The target was the antitoxin Xre/MbcA/ParS-like toxin-binding domain-containing protein from Bacteroidota.

Target sequence: MSALEISEKDFLIGAKKGIQKSQLLSIARESGLTLTELSSYLRISTRSIQEKEPSQLIAPGPSERALYIAKLFNMGFGVFGNQDKFRNWLNTENHAMGGEKPASYLDTFSGIQLVIDELNAIEYGFSA

Starting binder sequence: MRARIEALREFVREAIKYGEGRAAVFYLSMETYRELYKKAYEMRKAGKSEEEIKAYIEEQLEEFKRRARELLREAQ

A model of the two together, with the target as the first chain:
Amino acid sequence: MSALEISEKDFLIGAKKGIQKSQLLSIARESGLTLTELSSYLRISTRSIQEKEPSQLIAPGPSERALYIAKLFNMGFGVFGNQDKFRNWLNTENHAMGGEKPASYLDTFSGIQLVIDELNAIEYGFSA
Amino acid sequence: MRARIEALREFVREAIKYGEGRAAVFYLSMETYRELYKKAYEMRKAGKSEEEIKAYIEEQLEEFKRRARELLREAQ
Repeated sequence: MSALEISEKDFLIGAKKGIQKSQLLSIARESGLTLTELSSYLRISTRSIQEKEPSQLIAPGPSERALYIAKLFNMGFGVFGNQDKFRNWLNTENHAMGGEKPASYLDTFSGIQLVIDELNAIEYGFSA
Repeated sequence: MRARIEALREFVREAIKYGEGRAAVFYLSMETYRELYKKAYEMRKAGKSEEEIKAYIEEQLEEFKRRARELLREAQ
């Protein structure tokens, strides 16, 4: 089972109590994100992550954001059919996202929701 | 249809600001958005009218809002 395929129970527990560093690193690896990229979306330093032991918890706020990002990437891989296509889409300015790169929205909850909505629209042919 | 789904996004955005239940609402919203888009597509392929599709979407949006309010209350 991929680290990006997170059950509802584990999602809610992780958001409330925090996820382990090992889980955060697995999310980065499965998403194809560098630790620098992921930490920028979480608004925490890479050092704060690197200093932890694998079983130590990341704080609830950043953990919740990481879980949202995991769900978003899992969905995006499904919509585009592979990681490279989705990552290319994330990093290309597009008109549907106000001329911005979709990745530029990933450091806020509202931005994550905008990207998810756009992914649904793309999958089912409801582009604006 | 797209405007009704955008109203759902606004509801979720406001709910997320205010409670420990925001993760539960976020999770529920992801499943709800996906089902709404999927079903709307299926209804169009089946020849359903725009009025029928709008009615379905409105019904599901109200059910989502009811469930989301419950989740926010439970998280207090």

All structures and binding outcomes described here were computational predictions, and none was measured.

## Mutant 1

Tyrosine in place of binder Ala23, with isoleucine in place of Ala40, was inferior to the starting sequence by the score. Both alanines lay in helix 2, grazing the target near Phe11 and Phe126 respectively. Larger residues may have crowded these sites, but the mutant could not be positioned reliably.

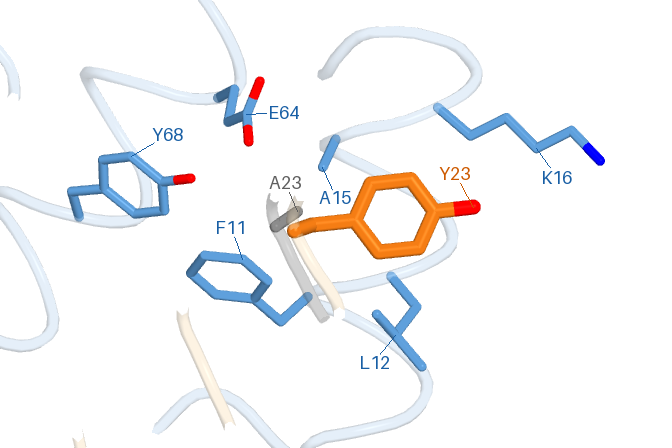
Tyrosine (new, orange) in place of Ala23 (old, gray), with target residues including Phe11 and Tyr68 in blue. The close-ups each come from a single predicted structure, whose polar contacts are dashed; the text follows the consensus of the predictions, so the two can differ.

## Mutant 2

Leucine in place of Tyr33, in helix 2, was far superior by the score and gave the new parent sequence. Tyrosine had only brushed target Asn120, whereas leucine rested against Ile116. A compact aliphatic side chain probably fitted this nonpolar neighbor better.

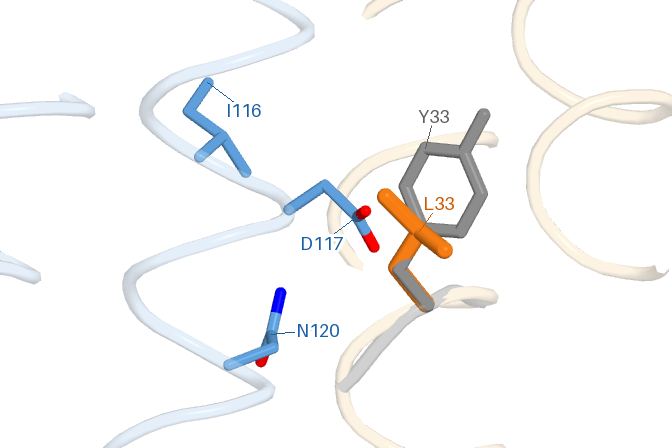
Leucine in place of Tyr33, near target Ile116 and Asn120.

## Mutant 3

Arginine in place of Leu33 and histidine in place of Tyr41 made binding far less likely, by the model. Arginine traded target Ile116 for a salt bridge with Asp117, and histidine kept Tyr124 but lost Phe126. Binder Arg2 also lost its salt bridges, so the new charge pair apparently could not offset the losses.

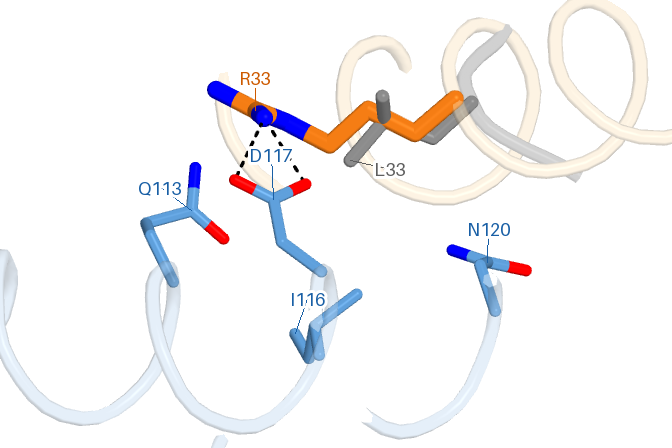
Arginine in place of Leu33, near target Ile116 and Asp117.

## Mutant 4

With leucine in place of Ala24, early in helix 2, the design was far inferior by the score. Leucine made fuller contact with target Leu12 than alanine had, so the local contacts did not explain the decline.

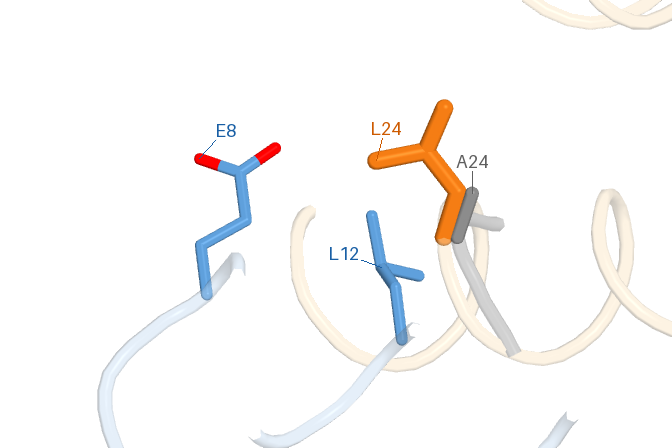
Leucine in place of Ala24, near target Glu8 and Leu12.

## Mutant 5

Glycine in place of both Phe26 and Tyr41 was far superior by the score, and this mutant became the parent sequence. Helix 2 gave up one ring lying against target Phe11, Tyr68, Phe109, Ile112 and Ile116, and another against Tyr124 and Phe126. The binder shifted, bringing its Arg4 and Leu8 to target Phe126 and its Val12 to Asp117. Removing bulk may have allowed better seating, although neither substitution could be credited alone.

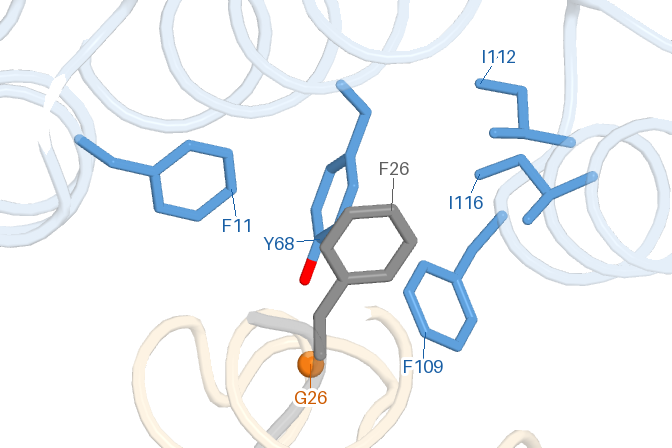
Glycine in place of Phe26, near target Phe11, Tyr68 and Ile116.

## Mutant 6

Isoleucine in place of Arg4, with asparagine in place of Arg22, made binding more likely, by the model, and both entered the parent sequence. In helix 1, isoleucine kept the contact with target Phe126, perhaps as a better nonpolar partner. Loop residue 22 remained marginal to the interface, but the two effects were not separated.

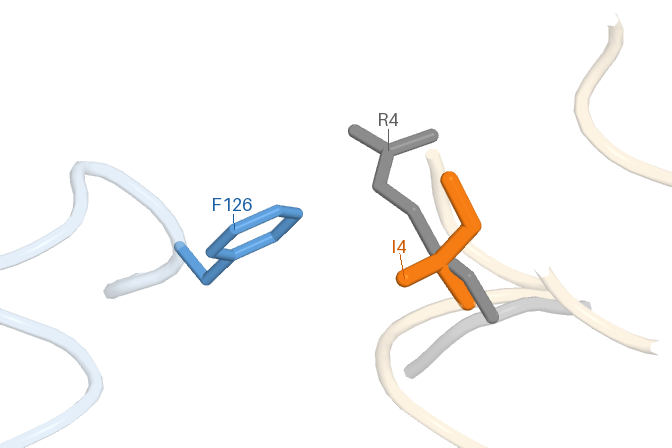
Isoleucine in place of Arg4, beside target Phe126.

## Mutant 7

The mutant with serine in place of Ile16 and arginine in place of Ala23 was far inferior by the score. Serine lacked isoleucine's close contacts with target Phe109, Ser110 and Gln113, while residue 23 left Phe11 for Leu12, Ala15 and Lys16. Both lost hydrophobic contact and a positive charge near lysine could have contributed.

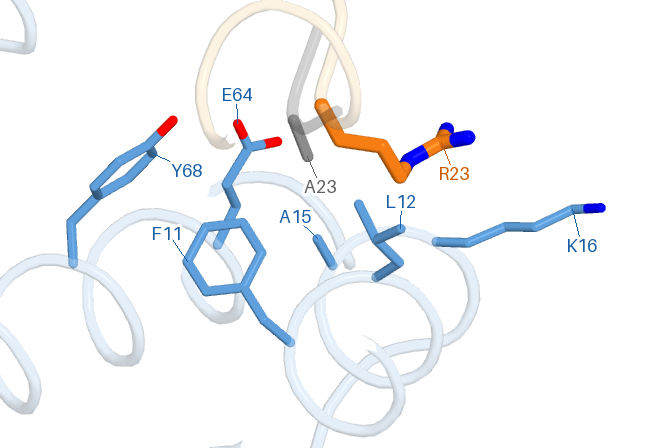
Arginine in place of Ala23, near target Phe11 and Lys16.

## Mutant 8

Phenylalanine in place of Glu20 and alanine in place of Met30 left the design less likely to bind, by the model. Loop residue 20 still met target Phe109, but alanine lost methionine's contacts with Phe11, Tyr68, Lys71 and Ile116. That gap was a plausible, though unproven, cause.

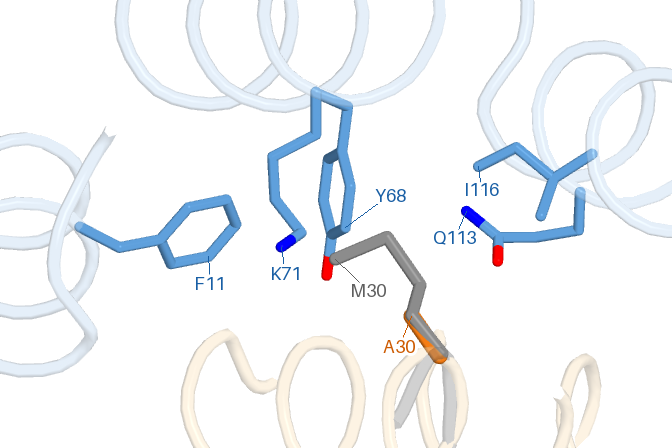
Alanine in place of Met30, near target Phe11, Tyr68 and Ile116.

## Mutant 9

Arginine in place of Glu20 was comparable by the score, and the parent sequence was kept. Arginine retained target Phe109 and added a hydrogen bond to Ser110. This loop position seemed to tolerate either charge.

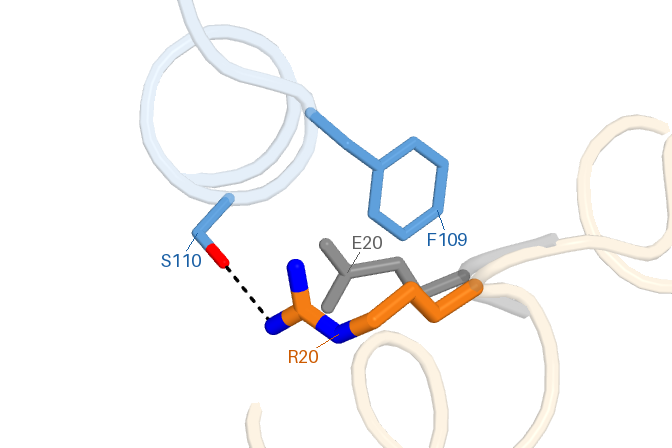
Arginine in place of Glu20, near target Phe109 and Ser110.

## Mutant 10

Phenylalanine in place of Tyr27, in helix 2, left binding about as likely, by the model, and was not adopted. The ring still met target Glu8 and Phe11 and added Lys71, suggesting that the hydroxyl was dispensable.

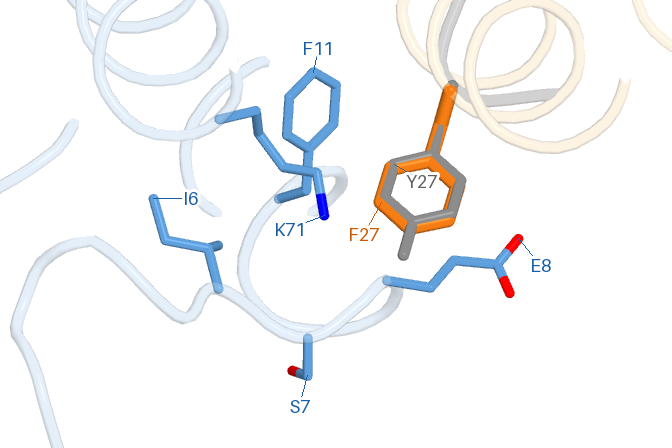
Phenylalanine in place of Tyr27, near target Glu8, Phe11 and Lys71.

## Mutant 11

Tyrosine in place of Arg44 made little difference to the score and was not retained. Arginine had touched target Phe126 and hydrogen-bonded to the Gly125 backbone. Tyrosine found no lasting partner, so those interactions probably contributed little.

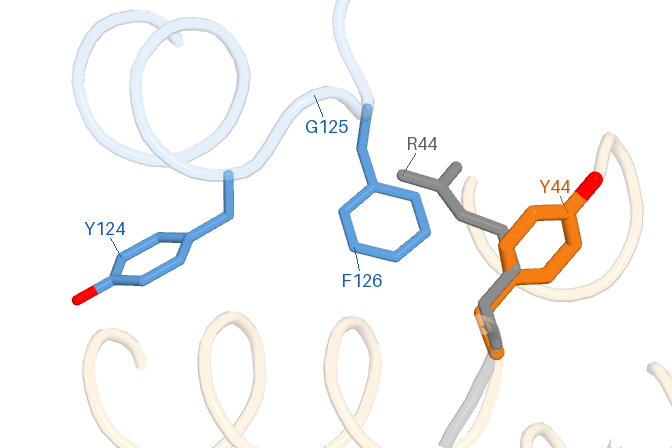
Tyrosine in place of Arg44, near target Gly125 and Phe126.

## Mutant 12

With tryptophan in place of Gly19 and methionine in place of Tyr37, binding was far less likely, by the model. Glycine had skimmed target Phe109, whereas tryptophan engaged Tyr68, Phe109, Ile112 and Ile116. The binder shifted, and residue 37 lost its hydrogen bond to target Asp117 and its contacts with Ala121 and Phe126. Either the added bulk or the missing phenol may have dislodged it.

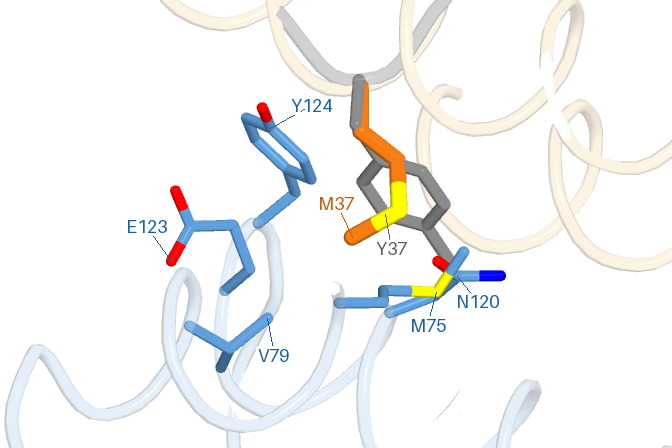
Methionine in place of Tyr37, near target Met75, Asn120 and Tyr124, with the old binder overlaid on the new pose.

## Mutant 13

Glycine in place of Ala23, combined with threonine in place of Ala40, was inferior by the score. Threonine preserved the contact with target Phe126, but glycine loosened that with Phe11. Both residues favor helices less than alanine does, which may also have mattered.

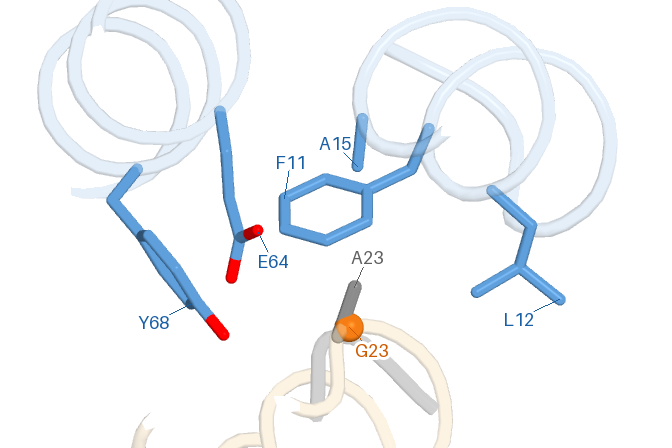
Glycine in place of Ala23, near target Phe11 and Tyr68.

## Mutant 14

Tryptophan in place of Tyr27 scored about the same, leaving the parent sequence unchanged. The larger ring kept target Glu8 and Phe11 and also reached Ser7 and Lys71. Any of the three aromatics appeared adequate here.

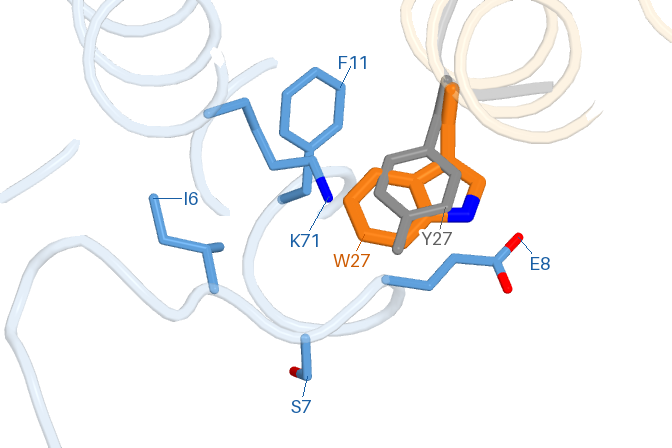
Tryptophan in place of Tyr27, near target Ser7, Phe11 and Lys71.

## Mutant 15

Methionine in place of Ala23 and tyrosine in place of Arg44 made binding less likely, by the model. Residue 23 exchanged target Phe11 for Leu12, Ala15 and Lys16, and residue 44 again disengaged. Because the tyrosine alone had been neutral, methionine was the likelier cause, perhaps through excess length.

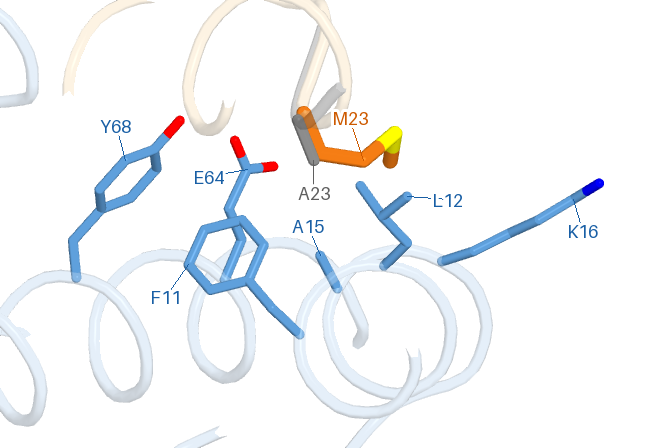
Methionine in place of Ala23, near target Leu12, Ala15 and Lys16.

## Mutant 16

Leucine in place of Ala23, with isoleucine in place of Ala24, proved inferior by the score. Leucine kept target Phe11 and added Leu12, Ala15, Lys16 and Glu64, while isoleucine had no stable partner. Binder Ile16 and Met30 lost target Phe109 and Phe11 respectively, suggesting that bulk here disturbed the fit elsewhere.

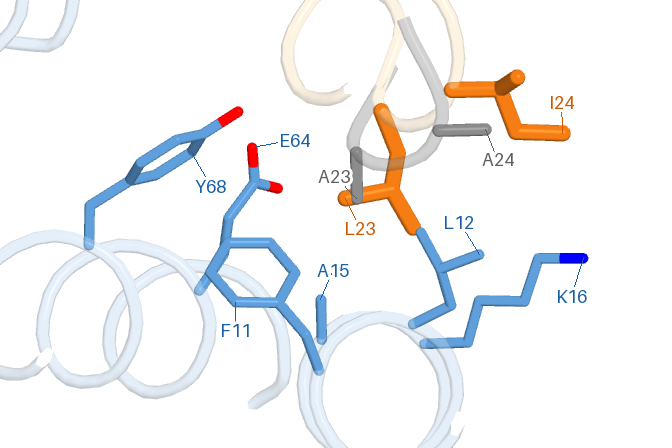
Leucine and isoleucine in place of Ala23 and Ala24, near target Phe11 and Leu12.

## Mutant 17

A binder with phenylalanine in place of Val12 was less likely to bind, by the model. The ring extended valine's contact with target Asp117 to Gln113 and Leu114, but binder Ile16 lost target Phe109. The extra volume may have displaced helix 1.

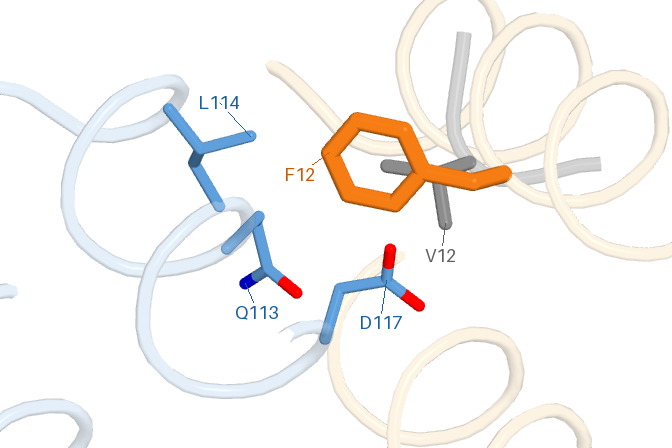
Phenylalanine in place of Val12, near target Gln113, Leu114 and Asp117.

## Mutant 18

Leucine in place of both Ile5 and Ile16, in helix 1, was inferior by the score. Residue 5 engaged target Phe126 more fully, and residue 16 kept Phe109, Ser110 and Gln113. These contacts offered no clear explanation.

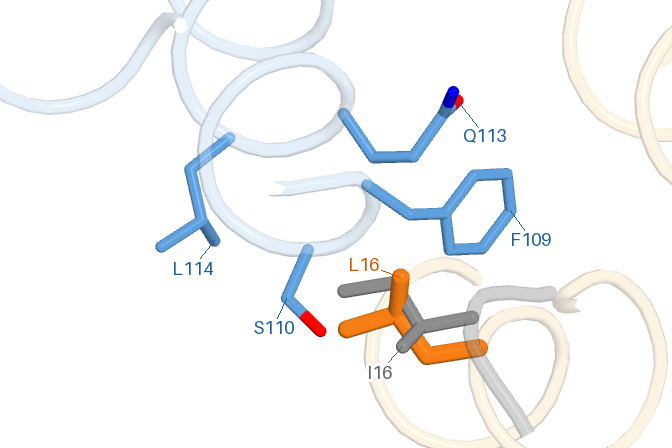
Leucine in place of Ile16, near target Phe109, Ser110 and Gln113.

## The resulting design

Mutant 6 was the best overall, far superior to the start by the score and with a confidently predicted interface. It carried Ile4, Asn22, Gly26, Leu33 and Gly41.

Final binder sequence: MRAIIEALREFVREAIKYGEGNAAVGYLSMETLRELYKKAGEMRKAGKSEEEIKAYIEEQLEEFKRRARELLREAQ

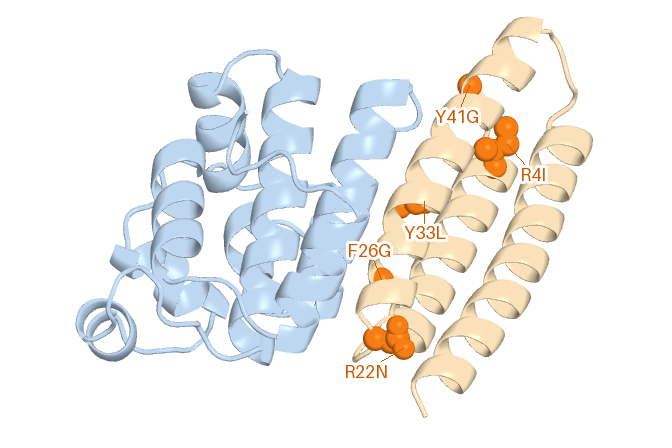
The final complex, with the target pale blue, the binder pale orange and side chains differing from the start as orange spheres.

The predictions favored a largely nonpolar binding face. In helix 1, aliphatic Ile4, Val12 and Ile16 met target Phe126, Asp117 and Phe109 respectively. In helix 2, flexible Met30 spanned target Phe11, Tyr68, Lys71 and Ile116, while Tyr37 offered a ring to Tyr124 and Phe126 and a hydrogen bond to Asp117. Leucine at binder position 33 gave the only gain traced to a single substitution. The model also favored alanine at 23 and 24 and paired glycines at 26 and 41, and it accepted any tested aromatic at 27 and either charge at 20.

The predictions disfavored added bulk at binder positions 12, 23 and 24. On the evidence of double mutants only, they also argued against replacing Ile16, Gly19, Met30 or Tyr37, or placing arginine at 33. Side chains that preserved the overall fit generally fared better than those that simply reached more of the target.